Nanobody variants against a bacterial CoA-binding domain-containing protein

The target was a bacterial CoA-binding domain-containing protein, possibly a single domain of it. Its site was made mostly of loops, with helices and a strand alongside.

Target sequence: MDVTDDAGIDELLRRTRRIAVVGASDDPSRPSHGVMRRLLQAGYELVPVNPRVGEVLGTPAVASLAELDAPVDLVDVFRRVEHTPQVAREAAAIGAPALWLQTGLRSSEARTVAEQAGMDYVEDRCLAVEVAVRGITVG

Starting nanobody (VHH): QLQLVESGGGLVQAGGSMRLSCAASGTIALYELGWHRQAPGKQRELVAKIKQRFPYYDDSVKGRFTISRDNTKNTVYLQMNSLKVEDTAVYYCAAKRGAIGSTEYWGQGTQVTVSS

Predicted structure:
Amino acid sequence: MDVTDDAGIDELLRRTRRIAVVGASDDPSRPSHGVMRRLLQAGYELVPVNPRVGEVLGTPAVASLAELDAPVDLVDVFRRVEHTPQVAREAAAIGAPALWLQTGLRSSEARTVAEQAGMDYVEDRCLAVEVAVRGITVG
Amino acid sequence: QLQLVESGGGLVQAGGSMRLSCAASGTIALYELGWHRQAPGKQRELVAKIKQRFPYYDDSVKGRFTISRDNTKNTVYLQMNSLKVEDTAVYYCAAKRGAIGSTEYWGQGTQVTVSS
Repeated sequence: MDVTDDAGIDELLRRTRRIAVVGASDDPSRPSHGVMRRLLQAGYELVPVNPRVGEVLGTPAVASLAELDAPVDLVDVFRRVEHTPQVAREAAAIGAPALWLQTGLRSSEARTVAEQAGMDYVEDRCLAVEVAVRGITVG
Repeated sequence: QLQLVESGGGLVQAGGSMRLSCAASGTIALYELGWHRQAPGKQRELVAKIKQRFPYYDDSVKGRFTISRDNTKNTVYLQMNSLKVEDTAVYYCAAKRGAIGSTEYWGQGTQVTVSS
């Protein structure tokens, strides 16, 4: 389902517990790092997904979505837009129920992949901002 | 609407094995799938569930039962080994989607009887 209205986003964020962050960075200057910090503060469980990073904010990383050791409720994407369709395919393959493309990322191909797999889909929004403006804490 | 139909139940000797199948009427890839059982006079209880590729088992069956799924065949399985008389129950397949507005779907059940 394309989840772009306020009610849909609210329900998704309140239901979500464990988030895989694709393109996570251990560099504090990168947007993914700040977003991860804010999501941890809100009570979400995170898994950084990046083959070039060992850990982010004290959380061990995995090299790919296929290497997750437990289910995730949402895949949050910080990759260049041309890579987002492949991330969508990988998220669908593991059965992730939601795909979220961060601010500045819009991809008709990634949307098609996610929607054909039956995933909830959001693009061009910051997950941490949406959590904060709604006052959401989980856990 | 997702429809679930269990099969594979029957009579089996204690110590034996049996495999249950649950065929779904549609795509199951985004569902958390489970098996529950209800013995006569008892409440329905969770036996095993699988979320994505990750199984969970009740302690009473851990090491003896294996849940698995085949998303290409829209089927979930319960392999039951080292069966005990106390495993006698009606076994129900269940599916719950993690998507917004999700509901839980149940099959009609299949009888498993373990004789000593």

Residues are numbered sequentially along each chain, not by an antibody scheme. All structures came from modelling, and all effects on binding were computed from them rather than measured.

In the starting design, L30 of CDR1 lay against target G95, P97, G118 and M119. In CDR2, K51 touched target P71 and formed a salt bridge with D73, while Q52 rested on target P71 and G95 and hydrogen-bonded to the backbone of V72. Binder R53 hydrogen-bonded to the target backbone at A66 and L68, and binder F54 covered the target loop from L68 to P71. In CDR3, R97 bonded to the backbone of target G118.

Every mutation was in the nanobody, and each variant was compared with its parent, the best design up to that point.

1. I100->Q ranked worse than the parent. I100, in CDR3, had no consistent contact with the target, yet the glutamine variant could not be placed with confidence. A hydrophobic side chain had become polar, but the parent's contacts did not explain the loss.

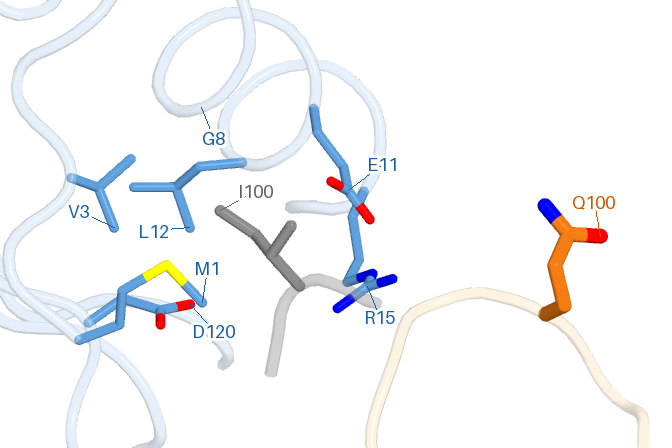
I100->Q is laid onto the parent's pose, with the old side chain gray, the new one orange and target residues, including V3, E11, L12 and D120, blue. Only one of the repeated predictions is pictured each time, with dashes for its possible hydrogen bonds; only those that persist from model to model count as bonds in the text.

2. L30->H was predicted to impair binding. The CDR1 leucine had lain on target G95, P97, G118 and M119, and with histidine no reliable binding arrangement emerged. A patch of glycine, proline and methionine probably suited an aliphatic side chain better than a polar ring.

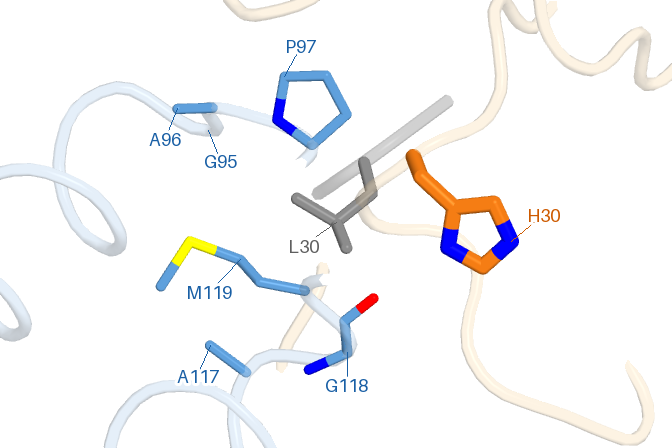
L30->H is shown with target G95, P97, G118 and M119.

3. Q52->A with I100->S ranked far worse. Alanine lacked the amide that had bonded to the backbone of target V72, along with much of the reach toward P71 and G95. Serine made binder position 100 small and polar. The complex became uncertain, and neither mutation could be singled out.

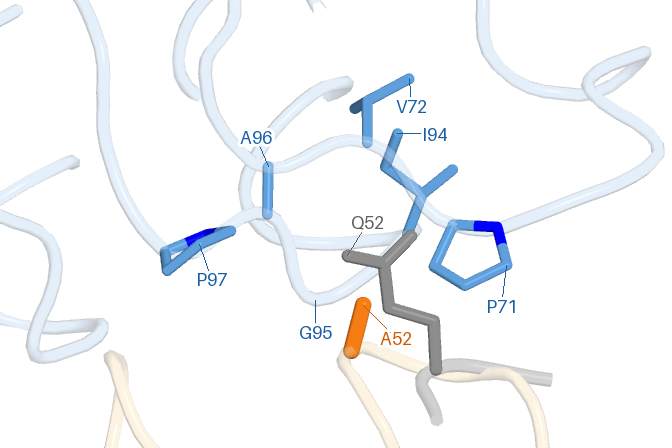
Q52->A is shown with target P71, V72, I94 and G95.

4. With L30->D and K51->N, predicted affinity decreased sharply. The first put a charge where leucine had met the largely nonpolar patch around target P97, and the second removed the positive partner of target D73. Either could explain why the nanobody found no convincing position.

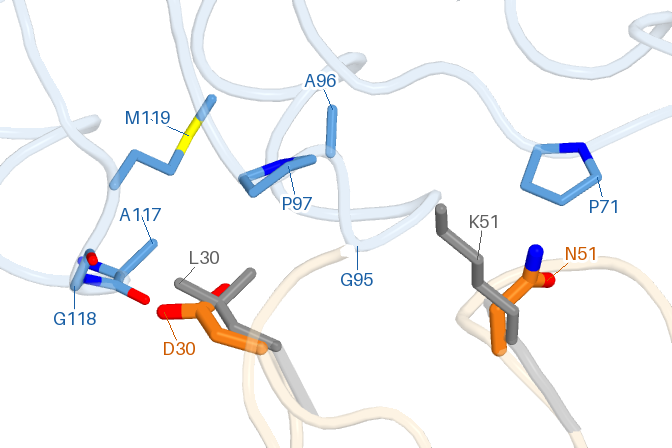
L30->D and K51->N are overlaid on the parent's pose near target P71, G95, P97 and M119.

5. F54->Y was predicted to impair binding severely. The CDR2 phenylalanine had covered target L68, D69, A70 and P71, whereas the tyrosine variant had no dependable pose. Tyrosine adds only a hydroxyl, so the fit may have left no room or hydrogen-bond partner for that group.

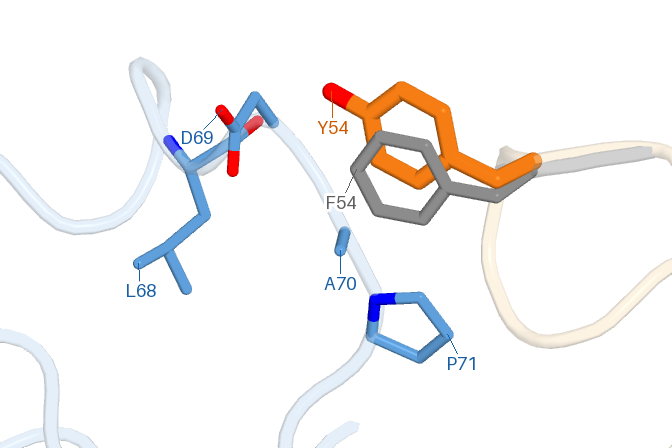
F54->Y is laid onto the parent's pose beside target L68, D69, A70 and P71.

6. A99->W ranked worse. In CDR3, alanine had only grazed target R15, and tryptophan packed against it, as aromatic rings often do with arginine. However, binder R97 lost its hydrogen bond to the backbone of target G118. The bulky ring may have gained its contact at the expense of the loop's overall fit.

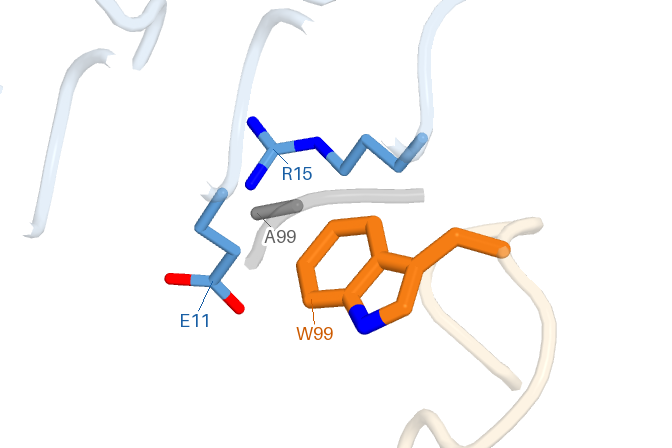
A99->W is shown near target E11 and R15, with the parent laid onto the variant's pose.

7. Combining R53->L and F54->N greatly decreased predicted affinity. Leucine could not replace arginine's hydrogen bonds to the target backbone at A66 and L68, and asparagine offered a small amide where a ring had covered target L68 to P71. The nanobody's placement became unreliable, possibly through both changes.

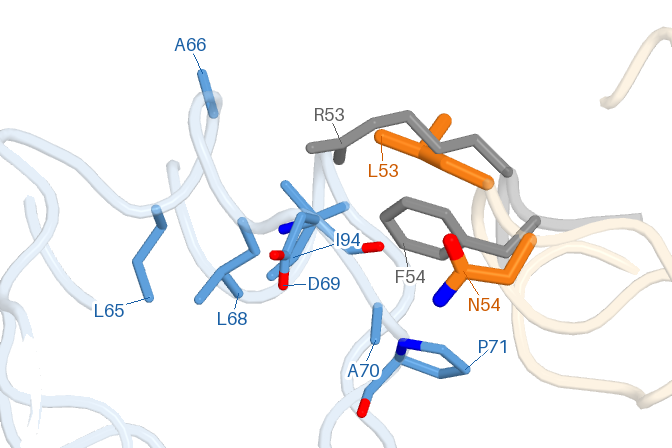
R53->L and F54->N are overlaid on the parent's pose near target A66, L68, D69 and P71.

8. L30->D alone ranked far worse. No well-defined complex remained, so this mutation from variant 4 was damaging even with binder K51 intact. Aspartate also fared worse than histidine, consistent with the high cost of stripping water from a charge against target P97 and M119.

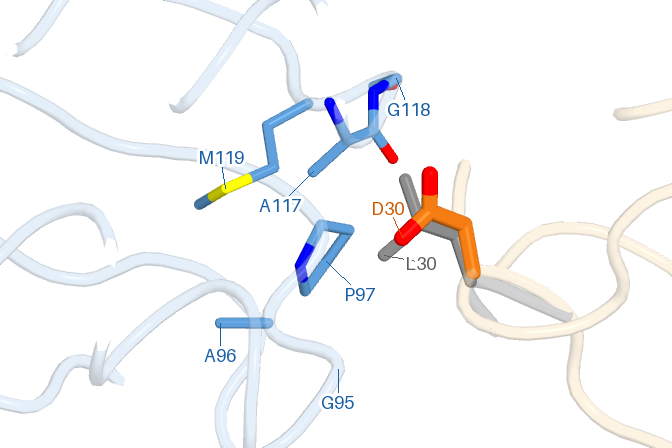
L30->D is laid onto the parent's pose beside target G95, P97, G118 and M119.

9. G98->L was predicted to improve binding. The CDR3 glycine had made no lasting contact, whereas leucine packed against target P97, and the backbone of binder I100 gained a hydrogen bond to target D120. Leucine probably helped by covering the nonpolar proline ring, and perhaps by restricting a flexible loop. This variant became the parent.

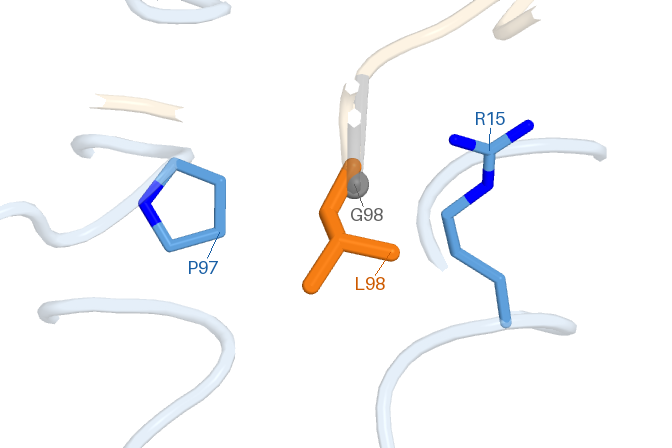
G98->L is shown with target R15 and P97.

10. With K51->R and A99->T, predicted affinity increased. Arginine kept lysine's contact with target P71 and its salt bridge to D73. At binder position 99, a backbone hydrogen bond to target R15 gave way to packing against target P97 and D120, while binder R97 lost its bond to target G118. The new packing was a plausible source of the gain, although neither mutation was tested alone. Both were carried forward.

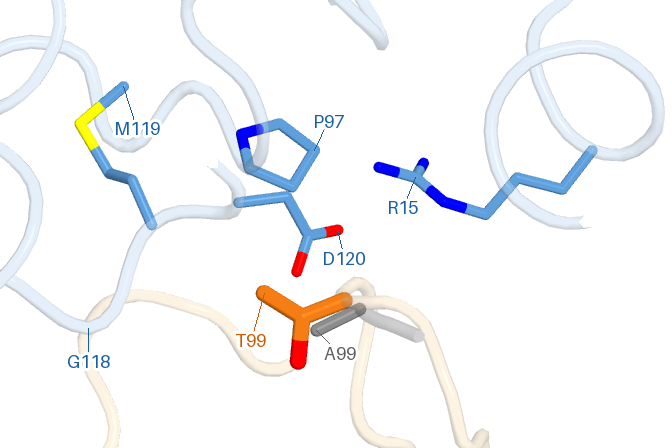
A99->T is shown with target R15, P97 and D120.

11. R53->N with L98->V ranked far worse. The shorter asparagine no longer bonded to the target backbone at A66 and L68 and found no stable alternative. Valine still touched target P97, but lacked the backbone hydrogen bond that L98 made to target R15 in this parent. Losing arginine's reach may have mattered most, but the effects were not separated.

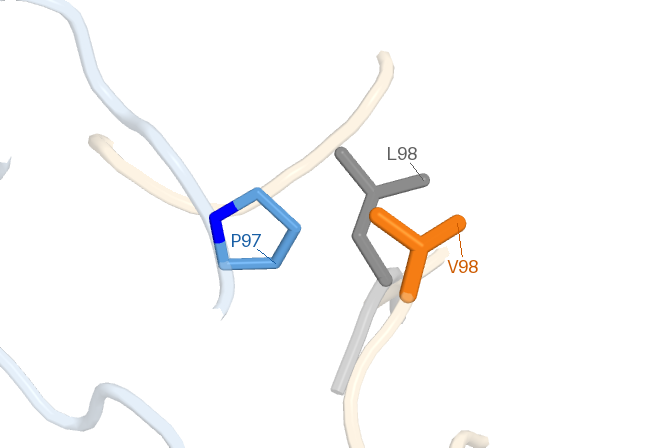
L98->V is shown with target P97.

12. R51->K with Q52->M ranked better. The restored lysine kept the contacts with target P71 and D73. Methionine gave up glutamine's hydrogen bond to target V72 and its contact with G95, lying instead against P71, V72 and I94. These nonpolar residues likely suited its flexible, hydrophobic side chain, although a contribution from lysine could not be excluded. Both mutations passed into the new parent.

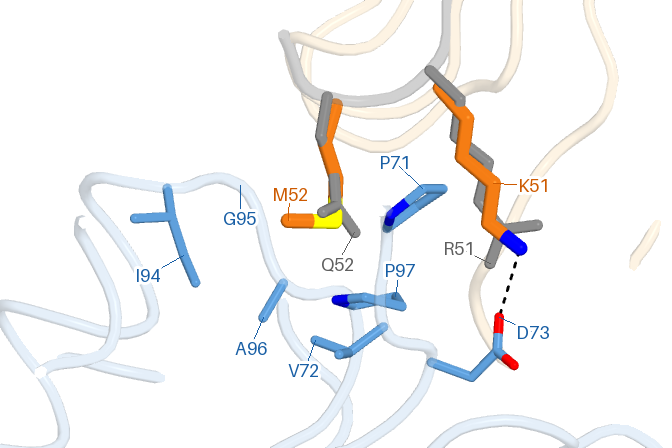
Q52->M and R51->K are shown with target P71, V72, D73 and I94.

13. F54->M together with I100->T was predicted to impair binding strongly. In this parent, I100 nestled among target V3, G8, E11, L12 and D120, with its backbone bonded to D120. Threonine offered less nonpolar surface there, and methionine removed the flat ring from target L68 to P71. Either change might account for the poorly defined complex.

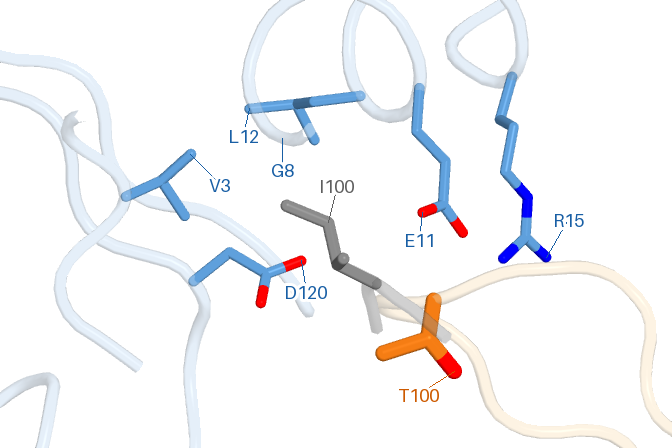
I100->T is laid onto the parent's pose among target V3, G8, E11, L12 and D120.

14. R97->G and I100->V brought a large decrease in predicted affinity. The variant could not be positioned reliably. Binder R97 had bonded to target R15 through its backbone, which glycine retains, so added flexibility may have been the difficulty. Valine, one carbon smaller than isoleucine, may also have filled the space by target V3 and L12 less well.

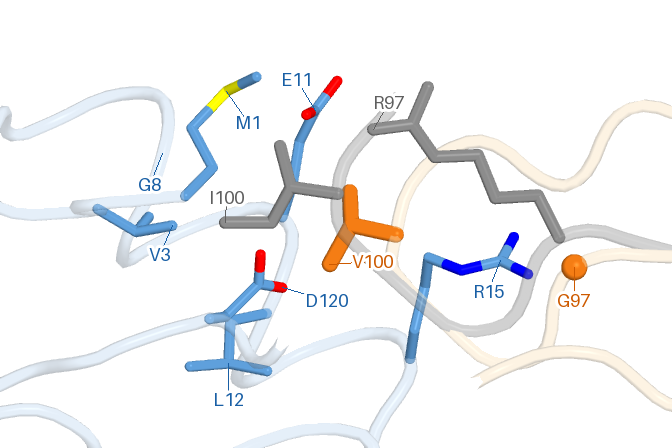
I100->V and R97->G are shown with target V3, E11, L12, R15 and D120.

15. S102->Q left the ranking essentially unchanged. The CDR3 serine had hydrogen-bonded through its backbone to target E11, while glutamine only brushed target E11 and R15. That bond apparently contributed little, or its loss was offset. The parent was kept.

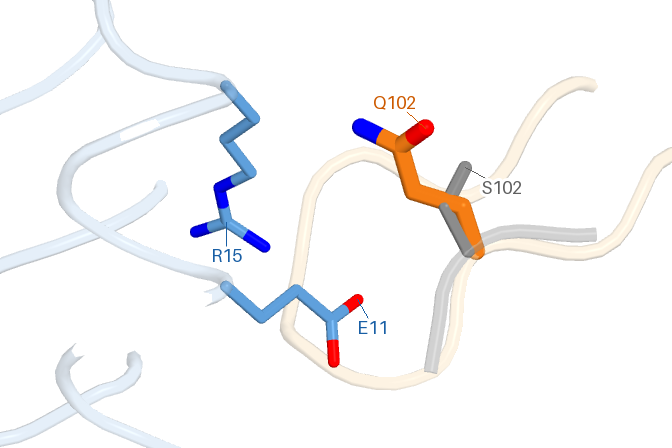
S102->Q is shown with target E11 and R15.

16. F54->L with S102->K ranked far worse. Leucine kept hydrophobic character but lacked the aromatic face that had covered target L68 to P71, and lysine introduced a long, charged side chain near target E11 and R15. No trustworthy pose resulted. The tolerance of glutamine at binder position 102 pointed toward F54->L as the cause, though lysine could have behaved differently.

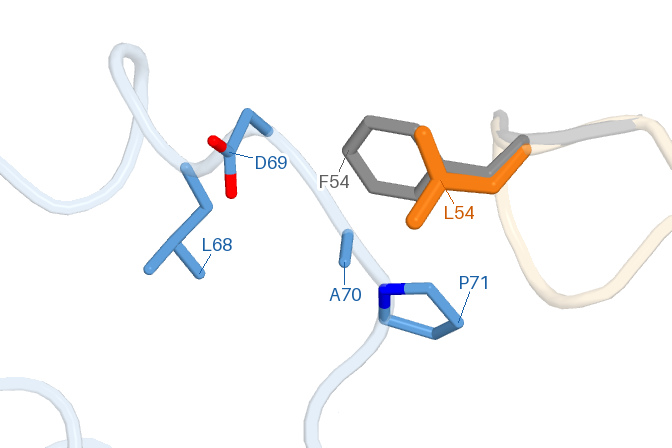
F54->L is overlaid on the parent's pose beside target L68, D69, A70 and P71.

The best design overall was variant 12, which ranked far better than the start. It carried Q52->M, G98->L and A99->T, with position 51 back at lysine, and its interface was predicted with confidence.

Final nanobody: QLQLVESGGGLVQAGGSMRLSCAASGTIALYELGWHRQAPGKQRELVAKIKMRFPYYDDSVKGRFTISRDNTKNTVYLQMNSLKVEDTAVYYCAAKRLTIGSTEYWGQGTQVTVSS

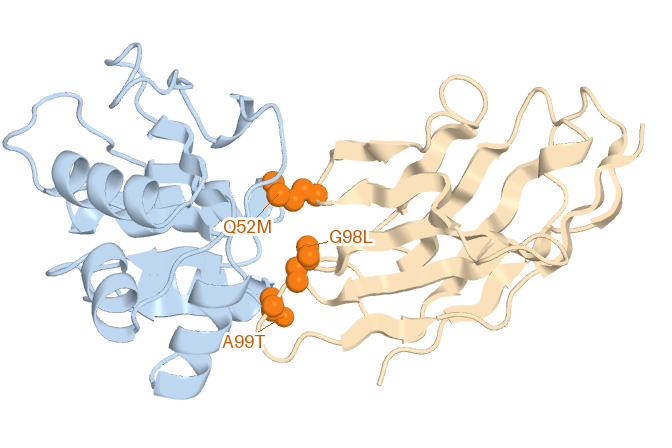
The whole final complex is shown with the target pale blue, the binder pale orange and the side chains that differ from the start as orange spheres.

Against this target, the predictions favored closely fitted nonpolar side chains flanked by polar contacts. In CDR1, that meant leucine at 30, against target G95, G118 and M119. In CDR2, it meant lysine or arginine at 51 for target D73, methionine at 52 for target P71, V72 and I94, a long hydrogen-bond donor, arginine, at 53 for the target backbone, and phenylalanine at 54 over target L68 to P71.

In CDR3, the favored design placed leucine at 98 and threonine at 99 on target P97, and isoleucine at 100 beside target V3 and L12. The backbone of this loop bonded to target E11, R15 and D120, and binder position 102 accepted serine or glutamine.

The predictions argued against histidine or aspartate at binder position 30, tyrosine at 54, tryptophan at 99 and glutamine at 100. Every other replacement of binder R53, F54, R97 or I100 also came in a variant that ranked far worse. These residues appeared best kept, although those mutations were made in pairs and their individual costs remained uncertain.